The target was a fimbrial protein from Salmonella enterica.

Target sequence: FRSSNVQARFEGTLDGTDATILKNEADAQNIGVQILDKTGDSTPVTFNDLQAWSSAVALPTEEGVTTLSMPFTARYIATAVPVGSGNVDASATFYLQYN

Starting nanobody (VHH), numbered sequentially along the chain: QVQLVESGGGLVQAGGSLRLSCAASGYTDSIYLLGWFRQAPGKEREGVAAMRMEDNRGLYADSVKGRFTISRDKGKNTVYLQMDSLKPEDTATYYCAAKEDIDDGEEFDHWGQGTQVTVSS

Here is the predicted structure of the unmutated complex.
């Protein structure tokens, strides 16, 4: 029953047809949000896909180690012209899978 | 410092085509968007098309989508605007422009001198 690693998958409302871009719910025009998986090569996560898991992160095996890090970064991305100023507000849900 | 040089403007009949080019030089590694604005007499300057340099994705204004195509020489900082099915409404001075940081709002950081495009009926 012991897990050896953990992965995450993400869900959210998309900007359009690119499943890596979250919709901006605030007023900046033609800007979306991506979440980058920093455990690997900073690849954007694919949202709303039950098979699209992030890089697996090994669970600690050393005595006394009770934490692990799964780094992700949010960034803006231009989706059309013109790129507007204003507020950006996007949200996502993540789910963990222990393997 | 970034310098932008446009070429390819001219006079063309409605329904015709032109290809603009913009060569970027200097500290070009930081360019996020490289593309074109246009301004007709008595009108405000408007964005037309831009290349998203990290992944070579063309971005377009609604008014030109389907008629204009932006492209890039492989591994270079020269972008081209192929303008097809031109209309008299496309008559304007076209400026190459570069934006370094998406977080700085709407303003582009570097501008070329402009090239005239005139579409006659």
């Amino acid at each position: 029953f012991r897990s050896s690693n953990v992965q995450a998958r993400f869900e959210g409302t998309l900007d359009g047809t690119d499943a890596t871009i979250l919709k901006n719910e605030a007023d900046a025009q033609n800007i979306g949000v991506q979440i980058l998986d920093k455990t690997g090569d900073s690849t954007p996560v694919t949202f709303n896909d039950l098979q699209a898991w992030s890089s697996a992160v090994a669970l600690p095996t050393e005595e006394g180690v009770t934490t692990l890090s799964m780094p992700f970064t949010a960034r803006y991305i231009a989706t059309a012209v013109p790129v507007g100023s204003g507020n950006v507000d996007a949200s996502a849900t993540f789910y963990l899978q222990y393997n | 410092q970034v310098q932008l040089v446009e070429s390819g403007g001219g006079l063309v009949q409605a329904g015709g085509s032109l290809r603009l080019s913009c060569a970027a030089s200097g500290y070009t590694d930081s360019i996020y968007l490289l593309g074109w604005f246009r301004q007709a007499p008595g009108k405000e300057r408007e964005g037309v098309a831009a290349m998203r340099m990290e992944d070579n994705r063309g971005l377009y204004a609604d008014s030109v989508k389907g008629r204009f195509t932006i492209s890039r020489d492989k591994g270079k900082n020269t972008v081209y605007l192929q303008m097809d099915s031109l209309k008299p409404e496309d008559t304007a001075t076209y400026y190459c422009a570069a934006k370094e940081d998406i977080d700085d709002g709407e303003e582009f950081d570097h501008w070329g001198q402009g090239t005239q495009v005139t579409v006659s009926s």

All structures were computed, and every effect reported reflects a structure prediction model's assessment of the interface rather than a measurement.

Design 1 put Y32I and G105Y into the starting nanobody, and the modelled interaction became much weaker. In CDR1, Y32 had rested against target A78 and hydrogen-bonded to its backbone, while G105 in CDR3 only grazed target S85. The mutant could not be placed reliably on the target. Isoleucine has no side-chain hydrogen-bonding group, and tyrosine needs far more room than glycine, so either mutation could have been responsible. The starting sequence remained the working design.

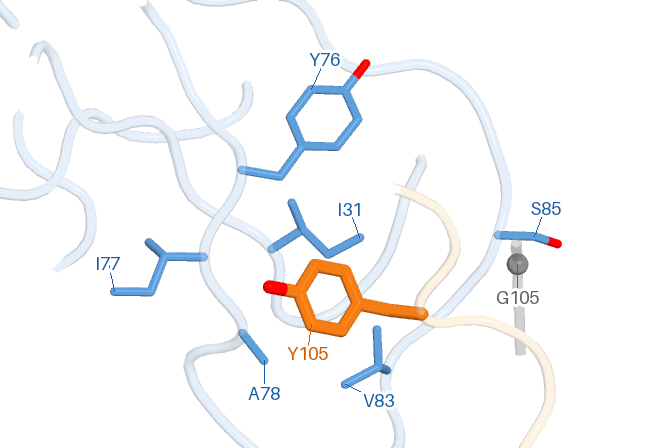
G105Y laid onto the earlier pose near target I31, Y76, V83 and S85, with the old side chain gray, the new one orange and target residues blue. Each close-up shows one of several predicted models, with close polar atoms joined by dashes; some don't hold up in repeat predictions, and the text doesn't count them.

Design 2 paired Y32L with E106N and gave a far weaker modelled interaction. Leucine kept position 32 hydrophobic but removed its ring and hydroxyl. In CDR3, E106 had lain against target G84 and S85, and asparagine offered a shorter, uncharged replacement. No dependable pose emerged to show which loss mattered, and neither mutation was kept.

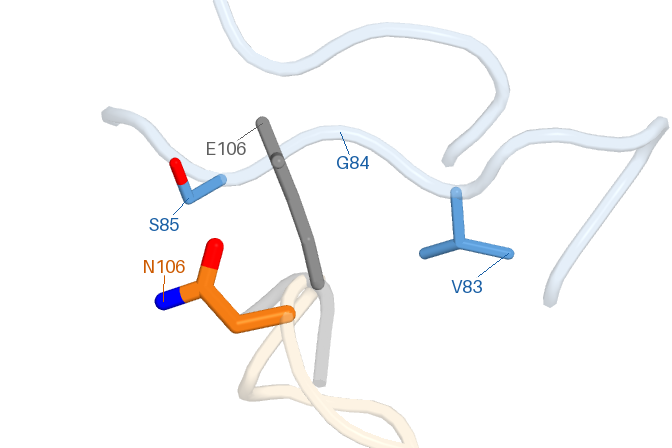
E106N beside target V83, G84 and S85.

With Y32L and L59V, design 3 weakened the modelled interaction sharply. L59 in CDR2 had covered target A78, T79 and A80, a stretch where a strand gives way to a loop. Valine has less reach, so together with the loss of Y32 it may have left A78 poorly held. The binder's position was uncertain, and the working design stood.

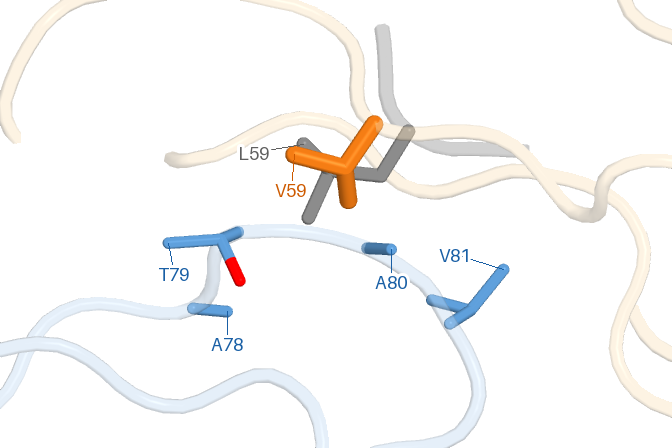
L59V with target A78, T79, A80 and V81.

The modelled interaction grew stronger in design 4, which carried K99L and E106D, both in CDR3. Neither lysine nor leucine at 99 touched the target consistently. The shorter D106 kept its negative charge but gave up the packing on target G84 and S85 for a faint contact with V83. These contacts did not explain the gain, although an effect on the loop's own shape was possible. This became the working design.

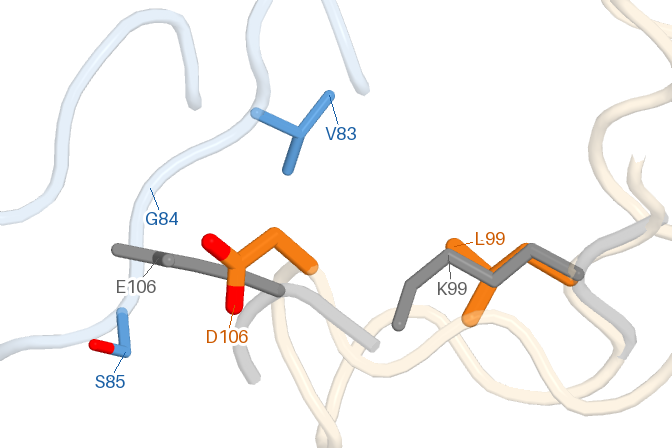
E106D and K99L, drawn with target V83, G84 and S85.

Design 5 introduced R52F and L59Y, and the modelled interaction was much weaker than in the working design. R52 in CDR2 had done two jobs, lying against target I77 and hydrogen-bonding to the backbone of A78. A phenylalanine ring could supply packing but not that bond, while tyrosine at 59 brought extra bulk to target A78 through A80. The prediction found no convincing arrangement, and the pair was dropped.

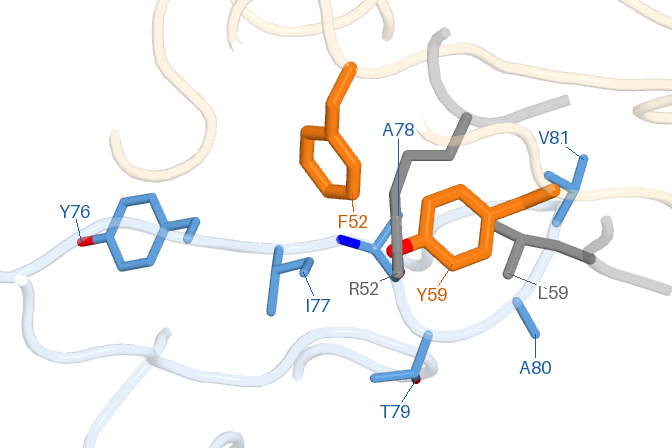
L59Y and R52F along the target stretch from Y76 to V81.

R52M and D106F, in design 6, also left the modelled interaction far weaker. Methionine is long and flexible like arginine, but lacks the guanidinium group to donate a hydrogen bond to target A78. Phenylalanine put a large nonpolar ring where a small acid had just brushed target V83. Without a trustworthy pose the two effects could not be told apart, and neither was carried forward.

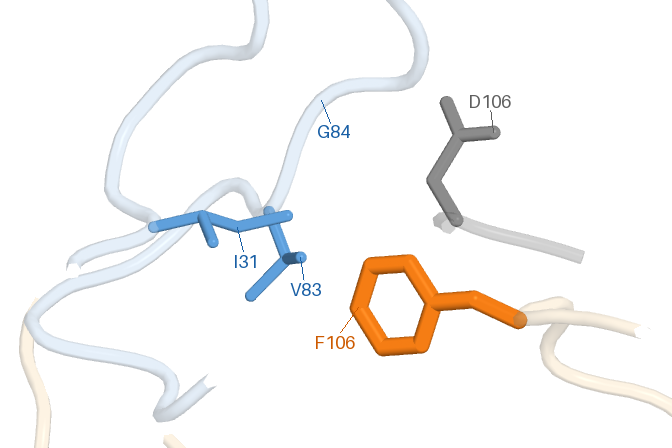
D106F laid onto the earlier pose, near target I31, V83 and G84.

Design 7 combined I102G with G105Y, and the modelled interaction fell off steeply. I102 in CDR3 had packed against target Y76, I77 and A78, whereas glycine held no lasting contact. Y105 went well beyond the old glycine's light touch on V83 and G84, packing on target I31, Y76 and V83 and hydrogen-bonding to the Y76 backbone. Those additions may not have made up for the missing isoleucine, or the tyrosine may have carried a cost of its own. The working design was unchanged.

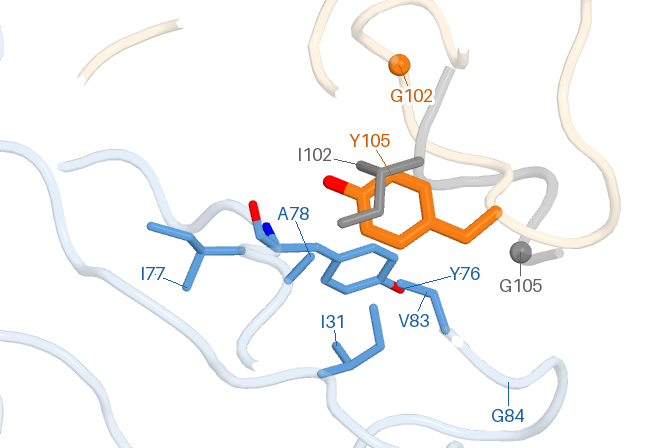
G105Y and I102G with target I31, Y76, I77, A78, V83 and G84.

In design 8, Y32N and L33R made the modelled interaction much weaker. Both original CDR1 residues had packed on target A78. Asparagine can form hydrogen bonds but is much shorter than tyrosine, and arginine introduced a charge where leucine had met a small nonpolar side chain. That mismatch plausibly explained the lack of a settled pose. Both mutations were discarded.

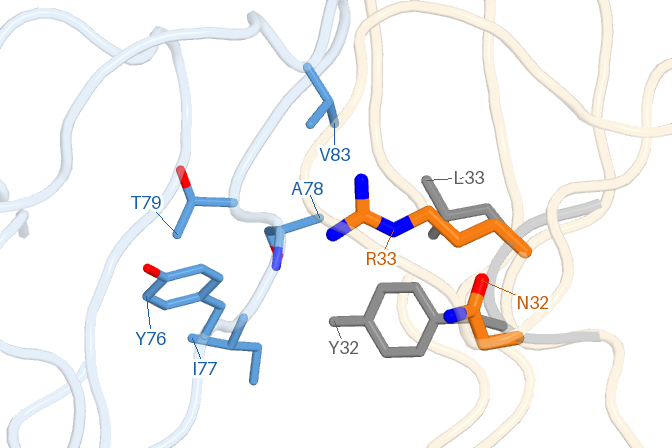
L33R and Y32N laid onto the earlier pose, beside target Y76 through T79 and V83.

A large weakening of the modelled interaction followed L59P and I102Y in design 9. Proline shortened the side chain that had covered target A78 through A80 and constrained the CDR2 backbone. Tyrosine put a broad ring where isoleucine had fitted against target Y76 through A78. The complex was too uncertain to read new contacts from, and the working design was retained.

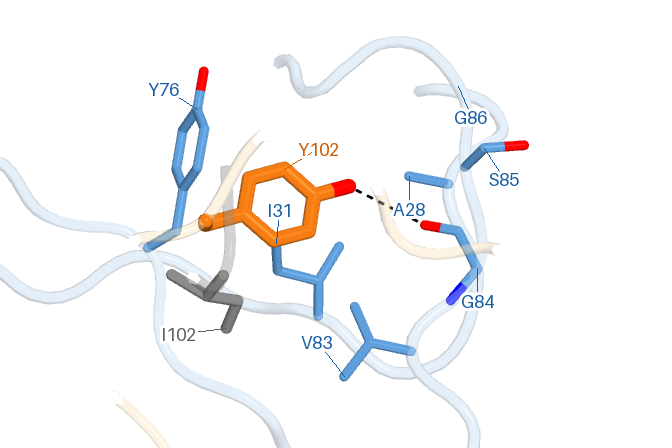
I102Y with target A28, I31, Y76 and V83 through G86.

Design 10 carried L33I and D103S, and its modelled interaction was far weaker. Where leucine had packed on target A78, isoleucine only skimmed A78 and V83. In CDR3, D103 had rested on target Y76, but serine made no persistent contact. A backbone-to-backbone hydrogen bond between binder Y60 and target V81 also disappeared. Since leucine and isoleucine are isomers, the looser contact at 33 suggested that shape mattered as well as hydrophobicity, though D103S could have accounted for the decline. Neither was adopted.

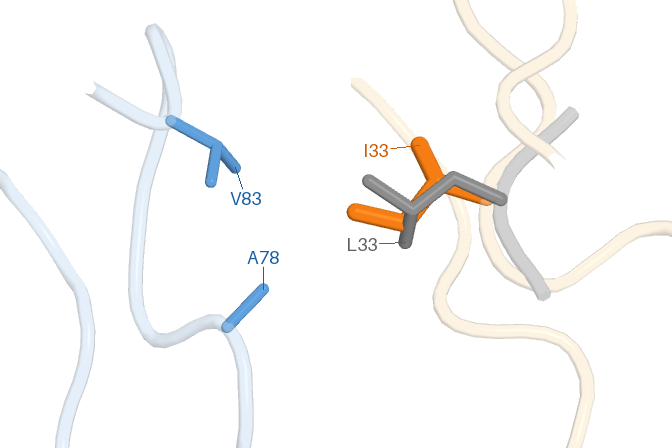
L33I next to target A78 and V83.

A50Y and F108W strengthened the modelled interaction in design 11. A50 in CDR2 had scarcely reached target V81, while tyrosine spread across V81, P82 and V83, a nonpolar stretch of loop well suited to an aromatic ring. Framework residue A61 also came to pack on target V81, although the backbone bond from binder Y60 to V81 was lost. Position 108 in CDR3 had no regular target contact with either side chain. The new packing made Y50 the likelier contributor, but it was not tested alone. Both mutations entered the working design.

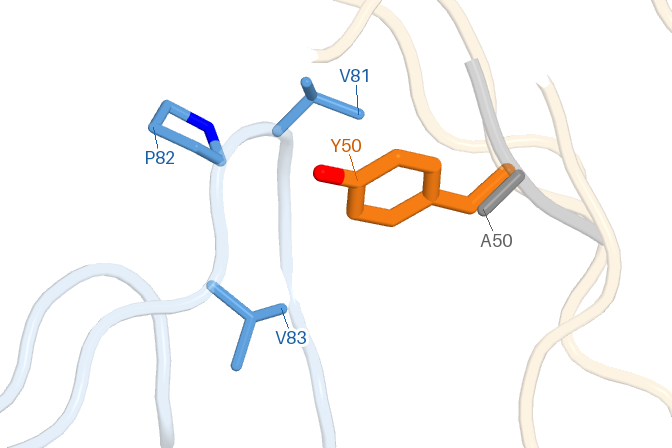
A50Y with target V81, P82 and V83.

Design 12, with Y32V and R52Y, showed a much weaker modelled interaction. Both residues that had hydrogen-bonded to the target A78 backbone were replaced at once. Valine could not make such a bond, and the hydroxyl of Y52, fixed on a rigid ring, may have been unable to reach where arginine did. No credible pose was obtained, and the pair was set aside.

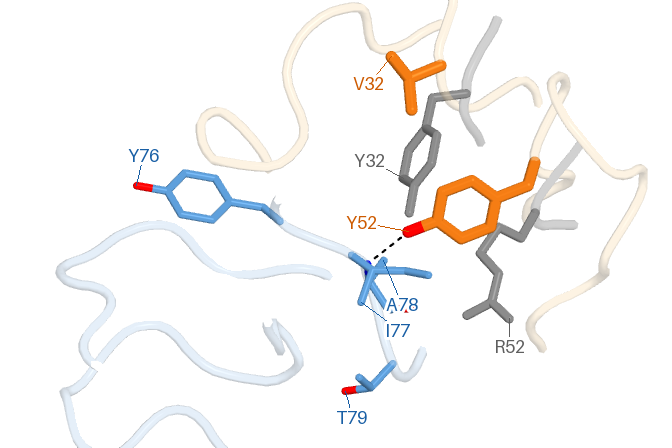
R52Y and Y32V facing target Y76, I77, A78 and T79.

For design 13 the mutations were Y32F and L59Y, and the modelled interaction weakened greatly. Phenylalanine preserved the ring that had packed on target A78 and removed only the hydroxyl, which hinted that the hydrogen bond mattered. However, L59Y had also been present in design 5, and its bulk beside target A78 through A80 was an equally possible cause. The binder had no well-defined placement, and the working design stayed as it was.

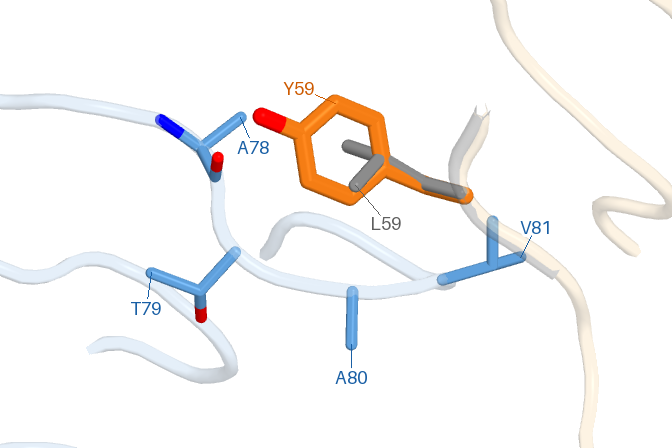
L59Y laid onto the earlier pose, alongside target A78 through V81.

Design 14 brought in R57K and G105P, and the modelled interaction became stronger. Position 57 in CDR2 stayed without steady target contact. G105 had only grazed target S85, but proline nestled against target I31, V83, G84 and S85. Its neighbour D106 now packed on S85 and hydrogen-bonded to that residue's backbone, while binder I102 lost its contact with target I77. Proline's compact ring probably filled space and steadied CDR3, though a contribution from K57 could not be excluded. This was the new working design.

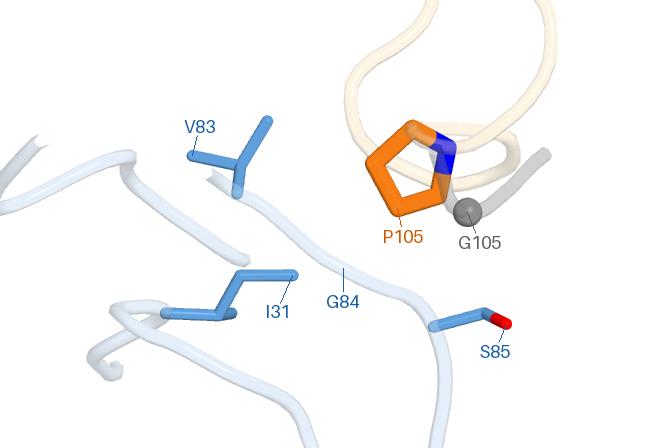
G105P among target I31, V83, G84 and S85.

The modelled interaction was far weaker with L33E and R52L, the mutations of design 15. Glutamate placed a charge, which is costly to bury, at a position that had packed on target A78. Leucine at 52 might still have suited target I77, but its side chain could not bond to the A78 backbone. The prediction did not settle on a pose, and neither mutation was kept.

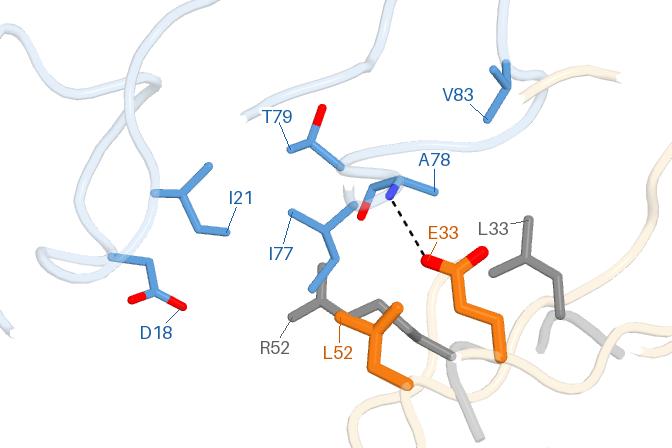
R52L and L33E with target D18, I21, I77 through T79 and V83.

Design 16 combined L59V and P105I, and the modelled interaction lost much of its strength. V59 packed on target T79, A80 and V81 but no longer on A78, and I105 kept V83 through S85 while losing target I31. Elsewhere, binder Y32 stopped packing on A78, Y50 came off P82 and I102 came off V83. In exchange, Y32 gained a hydrogen bond to the target Y76 backbone, R52 packed on A78, and the Y60 backbone bond to V81 returned. The binder seemed to have shifted, with the new bonds failing to offset the lost nonpolar packing. The working design was kept.

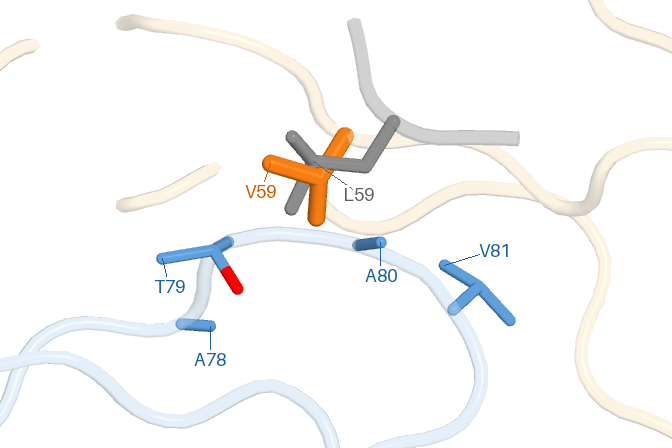
L59V beside target A78, T79, A80 and V81.

L33S and L59N gave design 17 a much weaker modelled interaction. The two leucines had both packed on target A78, with L59 also covering T79 and A80. Smaller polar side chains probably left this mostly nonpolar patch without a matching surface. No reliable pose resulted, and the mutations were not carried forward.

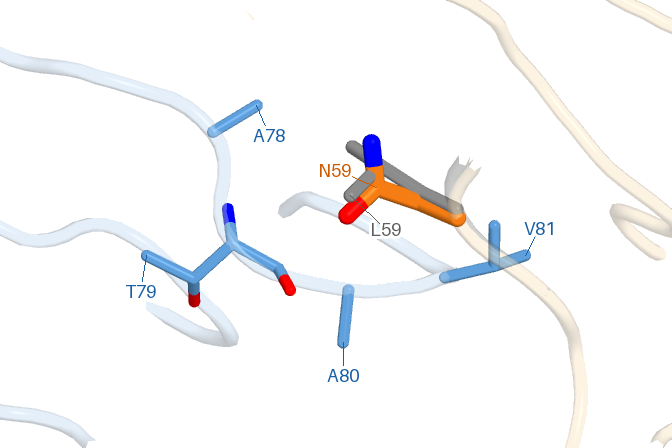
L59N laid onto the earlier pose, with target A78 through V81.

In design 18, L59N and W108L markedly weakened the modelled interaction, and the binder's placement was again uncertain. In the working design, W108 made only a marginal contact with target V83, so the lost leucine packing on A78 through A80 was the more obvious explanation. Tryptophan could nevertheless have been supporting CDR3 from within the binder. Both mutations were dropped.

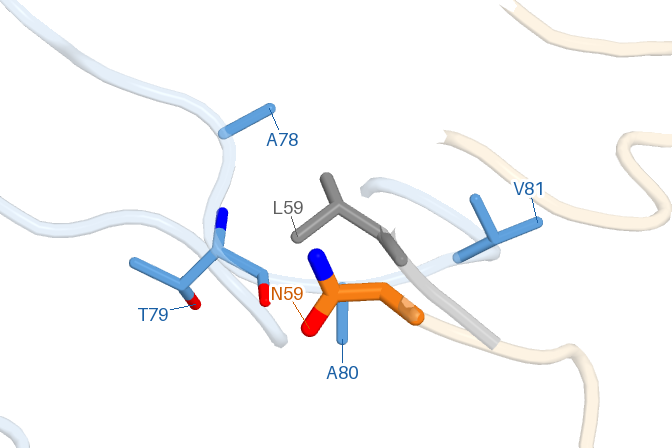
L59N near target A78, T79, A80 and V81.

Design 19 carried L59G and P105I, and the modelled interaction was far weaker. Glycine removed the whole side chain that had lain on target A78 through A80, and isoleucine replaced the rigid ring set against target I31 and V83 through S85. Unlike design 16, which shared P105I but had valine at 59, this one had no dependable pose, suggesting that some side chain at 59 helped to position the binder. The working design was unchanged.

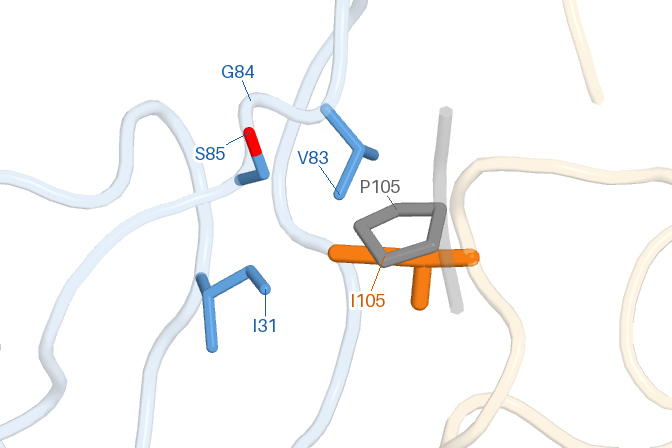
P105I with target I31, V83, G84 and S85.

The best overall was design 14, which carried A50Y, R57K, K99L, G105P, E106D and F108W. Its interface was predicted with confidence, and its modelled interaction was much stronger than that of the starting nanobody.

Final sequence: QVQLVESGGGLVQAGGSLRLSCAASGYTDSIYLLGWFRQAPGKEREGVAYMRMEDNKGLYADSVKGRFTISRDKGKNTVYLQMDSLKPEDTATYYCAALEDIDDPDEWDHWGQGTQVTVSS

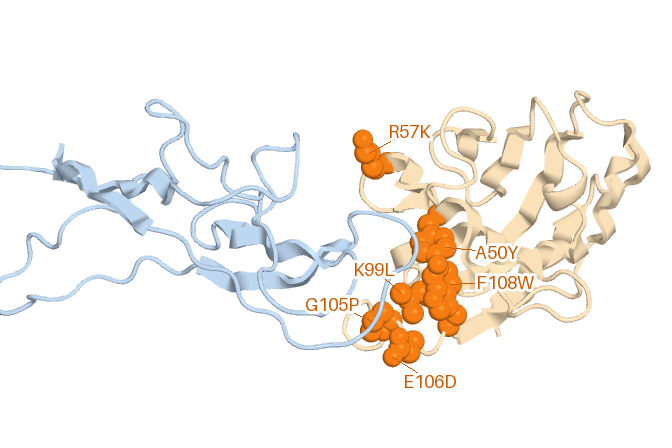
The whole final complex, with the target pale blue, the binder pale orange and the side chains that differ from the start as orange spheres.

The predictions favored a binder that gripped the end of the target strand around A78 with both packing and backbone hydrogen bonds. Binder Y32 and R52 supplied the bonds, with R52 also lying on target I77. Binder L33 and L59 supplied nonpolar packing on A78, and I102 spanned target I31, Y76, A78 and V83. Every design that altered one of these positions had a much weaker modelled interaction, although each carried two mutations, so individual contributions remained inferred. Binder D103 rested on target Y76, and E54, which was never mutated, formed a salt bridge with target R75.

The room for predicted gains appeared to lie along the target loop from V81 to S85. There the favored design had an aromatic residue at 50 over V81 through V83, supported by A61 on V81, a compact proline at 105 against target I31 and V83 through S85, and a short acid at 106 hydrogen-bonding to S85. K57, L99 and W108 came along with these mutations but had little or no target contact, and their value was unresolved.

The predictions argued against replacing the hydrogen-bonding side chains at 32 and 52, putting charged or polar residues at 33 or 59, changing the size of I102, or using tyrosine or isoleucine at 105. Even conservative swaps such as Y32F, L33I and L59V appeared only in designs with weaker modelled interactions. What the predictions favored was keeping the fit around target A78 intact and adding close packing on the neighbouring loop.